# Mutating a minibinder against a nuclear transport factor 2 family protein

The target is a nuclear transport factor 2 family protein from Actinomycetes.

Target sequence: MTRAELSPTVESYFDLMDGPDPARVIDVFTVDAVVVDDGRTYRGREEILGWLSGPASEFTTTSTRISAVQHATAADVVVLLVGDFPGGRVELRHHFVQEAGGLVSGLTIGV

Starting binder sequence: NEEEEDVEEAEELREEFRELIREKEKNGGPKDAGKLRLMRYKFQSAFEELMENRKDKKIREEALKNLRAVVRALQ

Predicted complex (target, then binder):
């Protein structure tokens, strides 16, 4: 069995989050999608846009994908975030839930 | 004992952290959002590491160091 790559939609999420305009990430989500970020819930496009559009922090960070598993309608990705924040590093676990066609209907992020 | 003292300190730091985050989110507005999100991730990660590994003195010490650093950065 060959190793599957991440779906194009999940790859787009990370590419856009690393880019200059993370608000464009909204297009990977279904209209009624739910994001849960460290226990805080954002429902639908308006709330998710607010979550994506927060001001840049004073910290400079880099991210490295340290594991990734794509399933039929879900993906699990762990990202190592390194930067000049206190402690300097944290692993973030992402669980994506996808509808047919690939759009993300749910995203849970936590440590 | 040391384990119980470390757990008590972590719990006190968590309460202080929650108060600081609430104040910053209420008073700081959106300009702090990215900073606060990273600080919440790091605090939660260190707190869980301590509480899941209470018997390991080295893990407790490293976790407490991170918890203190996050709280101090918010003060």
């Amino acid at each position: 069995m060959t190793r599957a790559e991440l779906s194009p939609t999940v790859e787009s999420y990370f590419d856009l989050m690393d880019g200059p305009d993370p608000a464009r990430v909204i297009d990977v989500f279904t209209v009624d999608a739910v994001v849960v970020d460290d226990g805080r819930t954002y429902r639908g496009r308006e709330e998710i846009l607010g979550w994506l559009s927060g001001p840049a922090s004073e910290f400079t960070t880099t991210s490295t994908r340290i594991s990734a598993v794509q399933h039929a309608t879900a993906a699990d990705v762990v990202v190592l975030l390194v930067g000049d924040f206190p402690g300097g590093r944290v692993e973030l676990r992402h669980h994506f839930v996808q509808e047919a066609g690939g759009l993300v209907s749910g995203l849970t992020i936590g440590v | 004992n040391e384990e119980e003292e470390d757990v008590e300190e972590a719990e006190e730091l968590r309460e202080e952290f929650r108060e600081l985050i609430r104040e910053k989110e209420k008073n700081g507005g959106p300009k702090d959002a990215g900073k606060l999100r990273l600080m919440r991730y790091k605090f939660q990660s260190a707190f869980e590491e301590l509480m899941e590994n209470r018997k390991d003195k080295k893990i407790r010490e490293e976790a407490l160091k991170n918890l203190r650093a996050v709280v101090r950065a918010l003060q």

Every structure and every change in binding described here comes from computation, not measurement.

## Round 1: R40D

Binder R40, on helix 2, lies against the target's own R40, bringing like charges together. Does R40D weaken predicted binding?

Yes, greatly, and the model cannot place the variant reliably. Aspartate might seem a good partner for the target's arginine, but target D38 is also nearby and may repel it.

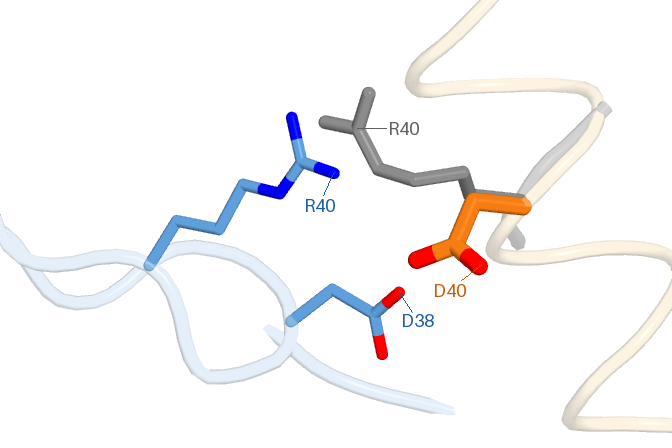
R40D laid onto the baseline pose near target D38 and R40, with the old side chain gray, the new one orange and target residues blue. Here and below, any dashes link polar atoms that lie close in one sampled model; the text follows the consensus of the predictions, so the two can differ.

## Round 2: L38I

Binder L38, also on helix 2, rests against target F59 and F85. Compared with the baseline, does L38I improve predicted binding?

Yes, it improves, and L38I joins the baseline. I38 keeps both phenylalanines and reaches target L81, while binder Y41 gains contact with target V90. Isoleucine branches closer to the backbone than leucine, a shape that probably suits this hydrophobic patch better.

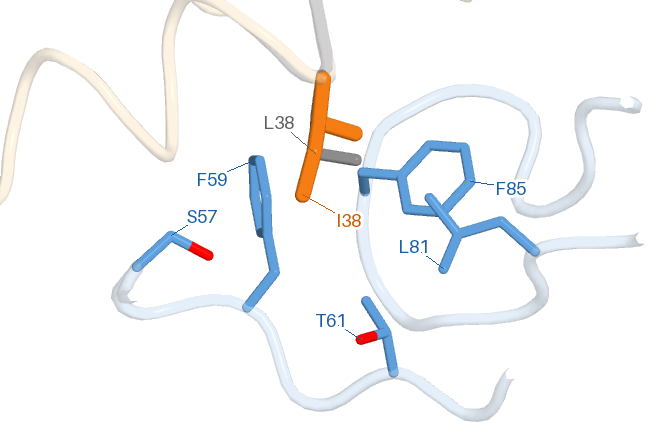
L38I among target S57, F59, T61, L81 and F85.

## Round 3: G34Y

Binder G34, on helix 2, grazes the target loop at P55, A56 and S57. Would G34Y be a step backward in the model?

Yes, a long one, with no dependable bound structure. Glycine lets the helix approach the loop closely, and there is probably no room for an aromatic ring.

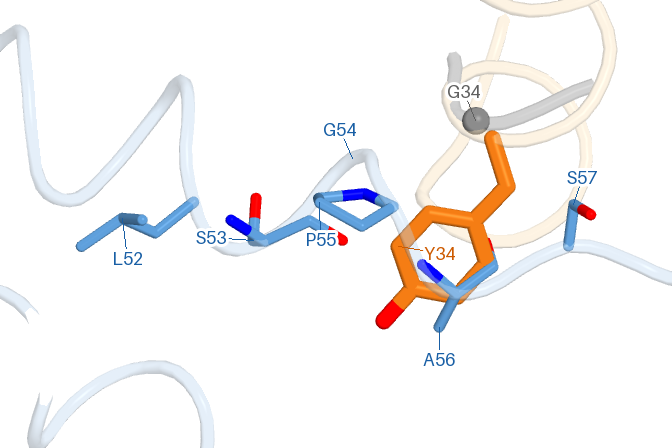
G34Y laid onto the baseline pose beside target residues L52 through S57.

## Round 4: K31G

Binder K31, near the start of helix 2, leans on target E58. Does K31G make this a weaker binder in the prediction?

No, it fares about the same, and the baseline keeps K31. G31 only brushes target P55 and A56. The lysine's contact with E58 appears to contribute little, despite their opposite charges.

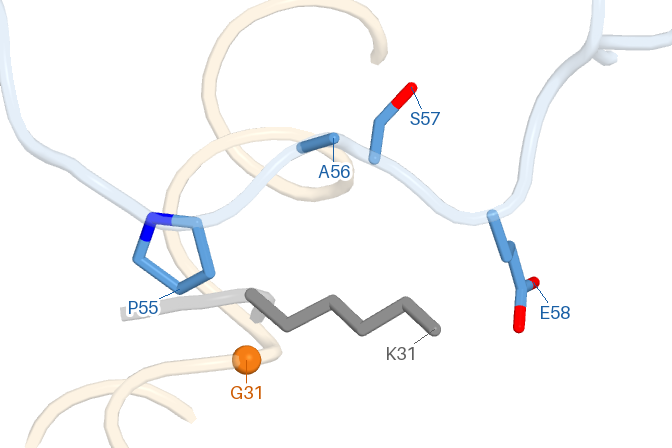
K31G beside target P55, A56, S57 and E58.

## Round 5: R37Y

Binder R37, on helix 2, forms a salt bridge with target D37. Is R37Y predicted to bind better than the baseline?

No, far worse, and its placement is uncertain. Tyrosine cannot supply the positive charge that pairs with D37, and its rigid ring may fit poorly where a flexible chain lay.

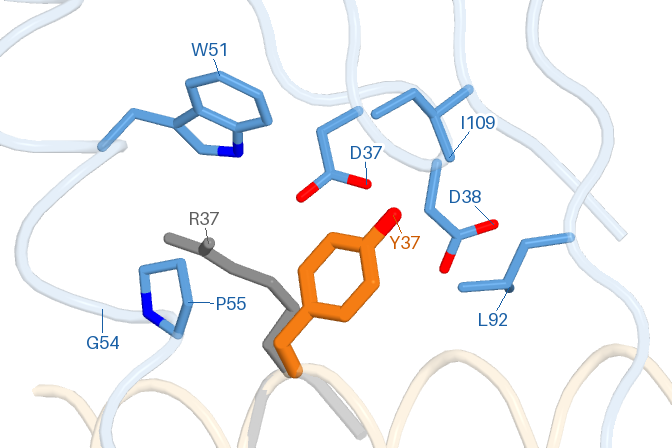
R37Y laid onto the baseline pose near target D37, D38, W51 and P55.

## Round 6: Y41E

Binder Y41, on helix 2, hydrogen-bonds to target D37 and lies against D37, D38, V90, L92 and V111. Would Y41E set predicted binding back?

Yes, severely, and no trustworthy complex emerges. The likely cost is twofold: the ring no longer covers the hydrophobic residues, and a negative charge arrives beside the target's aspartates.

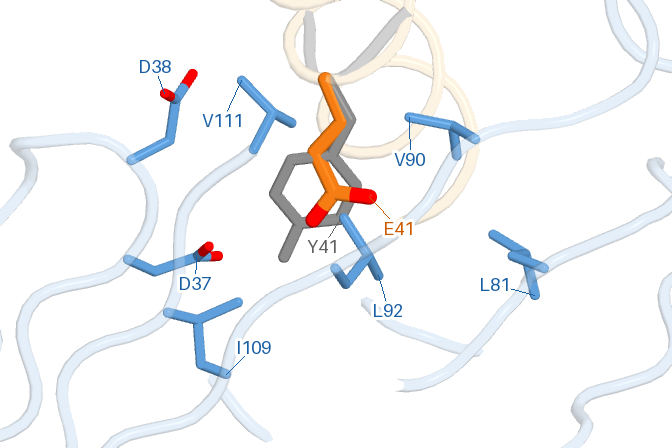
Y41E laid onto the baseline pose near target D37, D38, V90, L92 and V111.

## Round 7: Y41K

The same binder tyrosine, which spans target D37 and the hydrophobic residues beside it, now becomes lysine. Does Y41K weaken modelled binding?

Yes, by a wide margin. K41 makes a salt bridge with target D37 and still meets L92 and V111, but loses D38 and V90. Since both charges fare badly here, the site probably needs the broad surface of the ring, which a salt bridge does not replace.

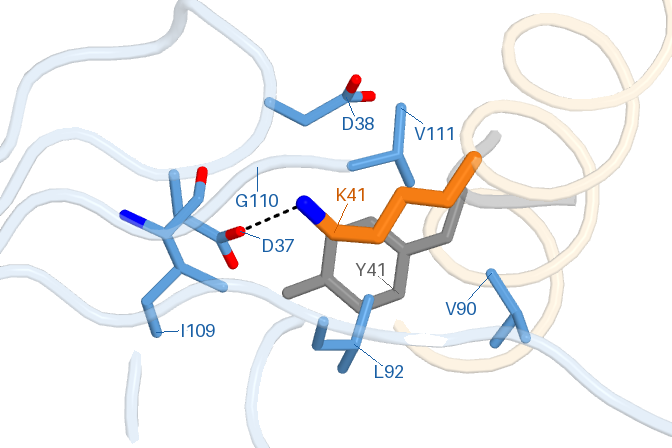
Y41K among target D37, D38, V90, L92 and V111.

## Round 8: N66S

Binder N66, on helix 3, makes only glancing contact with target G87. Does N66S improve on the baseline's predicted binding?

No, it declines. S66 has no consistent contact with the target. The shorter side chain may fall short of the loop, though so light a contact hardly explains the decline.

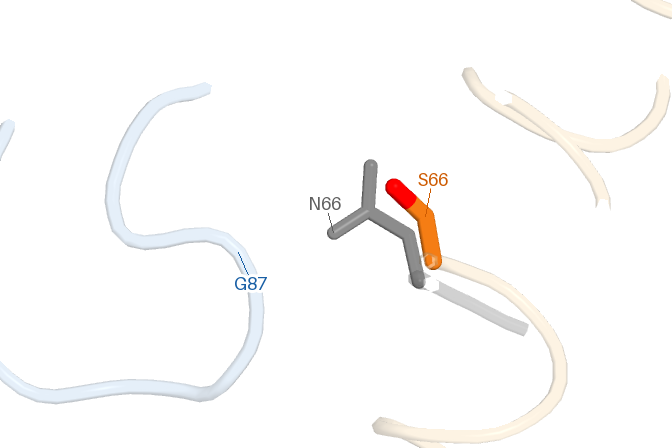
N66S near target G87.

## Round 9: I38G + R40P + Y41E

On binder helix 2, I38 meets target F59, L81 and F85, R40 lies by target R40, and Y41 links target D37 and D38 with V90, L92 and V111. Would I38G + R40P + Y41E be a step backward in the prediction?

Yes, a large one, leaving no reliable binding arrangement. Glycine removes a hydrophobic side chain, and both glycine and proline tend to destabilize helices. However, Y41E is already very damaging alone, so this round cannot show what the other two mutations cost.

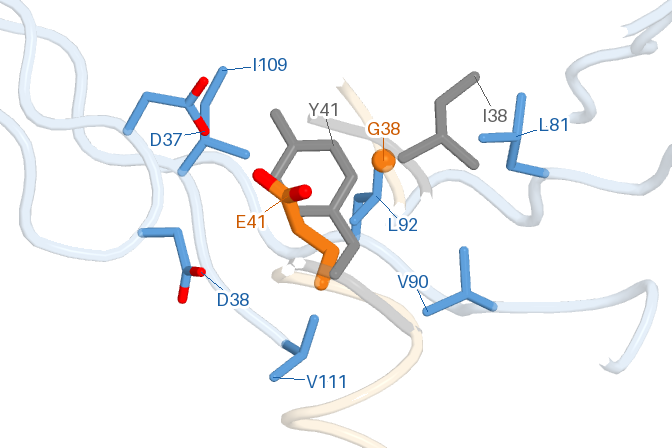
Y41E and I38G laid onto the baseline pose near target D37, D38, L81, V90, L92 and V111.

## Round 10: A69W

Binder A69, on helix 3, just reaches target P86. Is A69W expected to make this a weaker binder?

Yes, weaker, even though W69 settles against target P86 and G87. The contacts do not explain the loss. Perhaps so large a ring is awkward beside this loop.

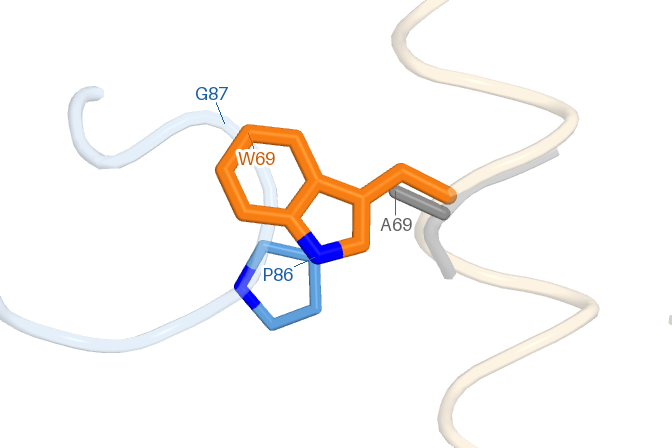
A69W beside target P86 and G87.

## Round 11: R37K

Binder R37 still holds its salt bridge with target D37. Against the baseline, does R37K improve computed binding?

Yes, it improves, and R37K is carried forward. K37 keeps the salt bridge and also lies against target D38, while binder A73 gains contact with target P86. Binder R40 loses its contact with target R40, and binder Y41 sits less closely against target D37 and V90. Lysine's smaller charged tip may fit this acidic spot better, although the shifts elsewhere could also matter.

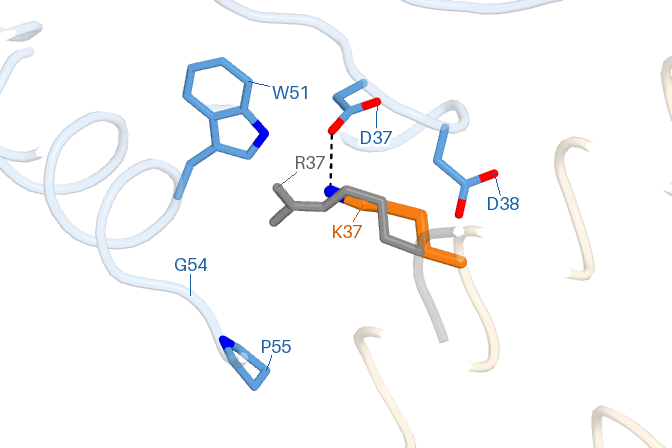
R37K near target D37, D38, W51, G54 and P55.

## Round 12: E2N

Binder E2, at the start of helix 1, has no lasting contact with the target. Would E2N be a setback for predicted binding?

No, more like standing still, and E2 stays. N2 makes no regular contact either, so the charge at this distant position probably matters little.

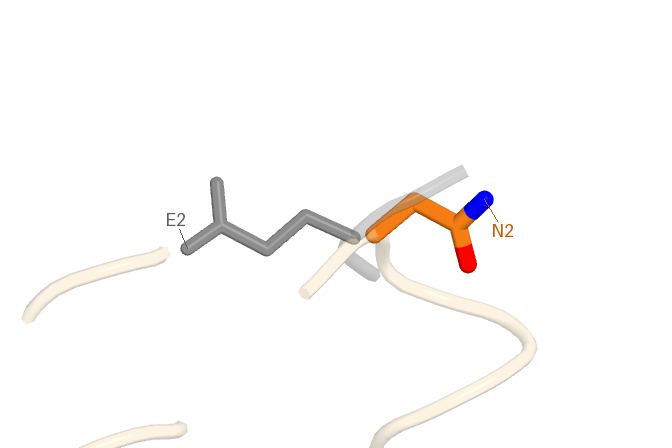
E2N, with no target residue close enough to be drawn.

## Round 13: K37I

Binder K37 pairs with target D37 and rests against D38. Does K37I weaken binding in the model?

Yes, sharply, and the variant has no convincing docked position. Isoleucine, like tyrosine before it, offers the aspartates no countercharge. Taken together, the variants at binder position 37 suggest a need for a long, positively charged side chain.

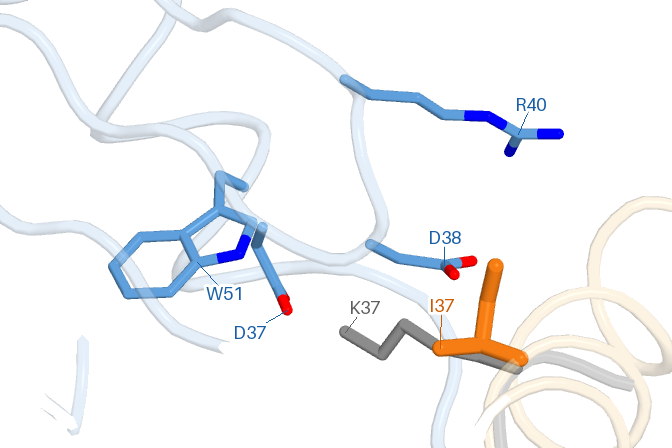
K37I laid onto the baseline pose near target D37, D38, R40 and W51.

## Round 14: G34L

In the current baseline, binder G34 skims target P55 and S57. Does G34L bring better predicted binding?

No, much worse, and the model cannot settle on a complex. Leucine is smaller than tyrosine but probably still crowds the loop. A residue with few contacts can matter because of the space it leaves.

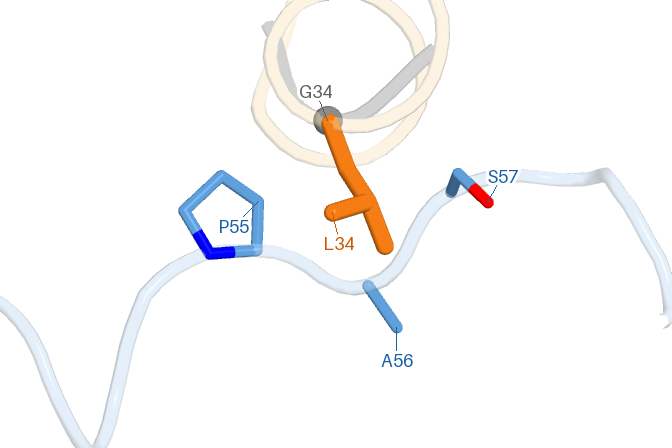
G34L laid onto the baseline pose beside target P55, A56 and S57.

## Round 15: A33G

Binder A33, on helix 2, lightly touches target P55. Would A33G be a step backward for modelled binding?

Yes, it worsens. G33 has no steady hold on the target, and binder K37 loses its contact with target D38. Alanine favors helices more than glycine does, so it may keep this stretch in position as well as meeting P55.

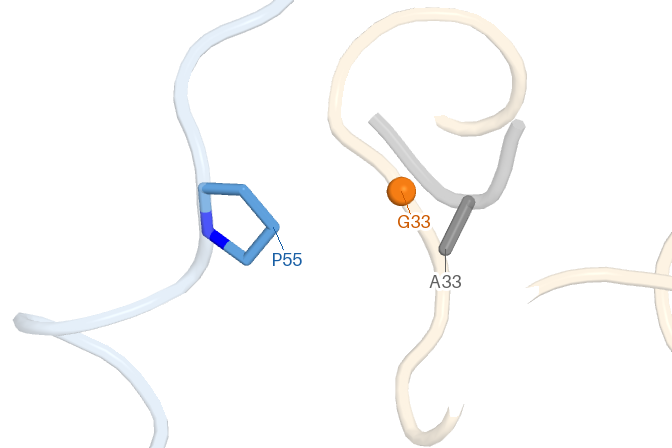
A33G near target P55.

## Round 16: E19R + K42V + A69L

Binder E19, on helix 1, makes no regular target contact. Binder K42, on helix 2, lies against target G87 and hydrogen-bonds to the backbone of R89, while binder A69 grazes target P86. Does E19R + K42V + A69L weaken predicted binding?

No, it strengthens it, and all three mutations enter the baseline. V42 trades the lysine's contacts for hydrophobic ones with target F85 and V90. L69 only brushes target P86 and G87, and R19 remains out of contact. Extending the hydrophobic core through V42 is a plausible explanation, but none of these mutations is tested alone, so the credit cannot be assigned.

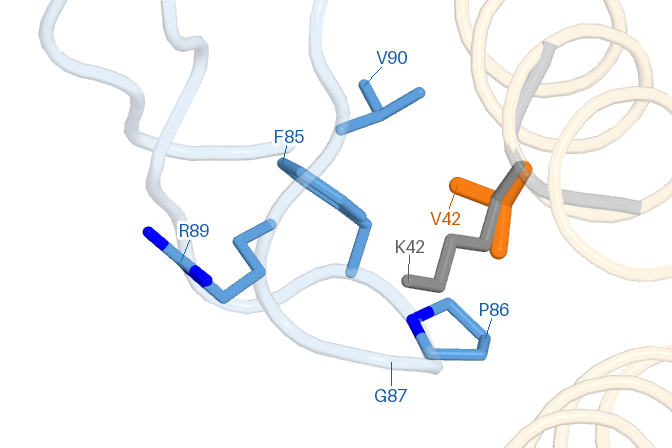
K42V beside target F85, P86, G87, R89 and V90.

## Round 17: R40Y

In this baseline, binder R40 forms a salt bridge with target D38. Compared with it, does R40Y improve predicted binding?

No, it declines, and R40 stays. Y40 makes only faint contact with target D38 and R40. Binder K37 also loses contact with target D38, and binder A73 with target P86. As with R40D, giving up a positive charge near D38 probably costs more than is gained by easing repulsion from the target's arginine.

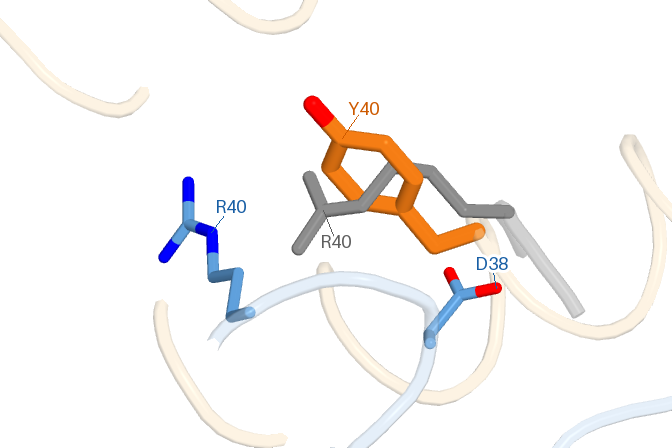
R40Y near target D38 and R40.

## The final design

The best design comes from round 16 and carries E19R + R37K + L38I + K42V + A69L. It is predicted to bind far better than the starting design, and its interface is modelled with confidence.

Final binder sequence: NEEEEDVEEAEELREEFRRLIREKEKNGGPKDAGKLKIMRYVFQSAFEELMENRKDKKIREEALKNLRLVVRALQ

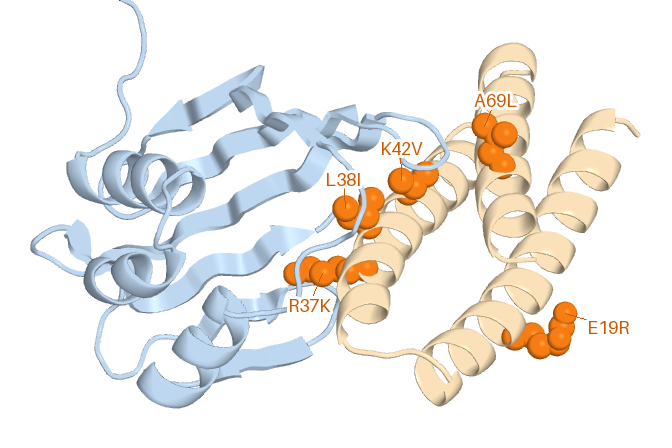
The whole final complex, with the target pale blue, the binder pale orange and side chains that differ from the start shown as orange spheres.

## What the predictions favor against this target

Binder helix 2 carries most of the interface. At its center, the predictions favor Y41, whose hydroxyl bonds to target D37 while its ring meets D38, V90, L92 and V111. Beside it they favor branched hydrophobic side chains: I38 against target F59 and F85 and, on the evidence of a combined change only, V42 against F85 and V90.

Positive charges suit the target's acidic loop and strand. Binder position 37 pairs with target D37, with lysine preferred over arginine, and binder R40 pairs with target D38. Near target P55, the predictions favor glycine at binder position 34 and alanine at 33.

Other modelled contacts go untested by mutation: binder K35 with target E58 and F59, binder M39 and A73 with target P86, and binder Q44 and S45 with target V111. Binder positions 2 and 31 tolerate the changes tried.

The predictions argue most strongly against bulk at binder position 34, uncharged residues at 37, aspartate at 40 and charged replacements for Y41. They also disfavor glycine at 33, tyrosine at 40, serine at 66 and tryptophan at 69.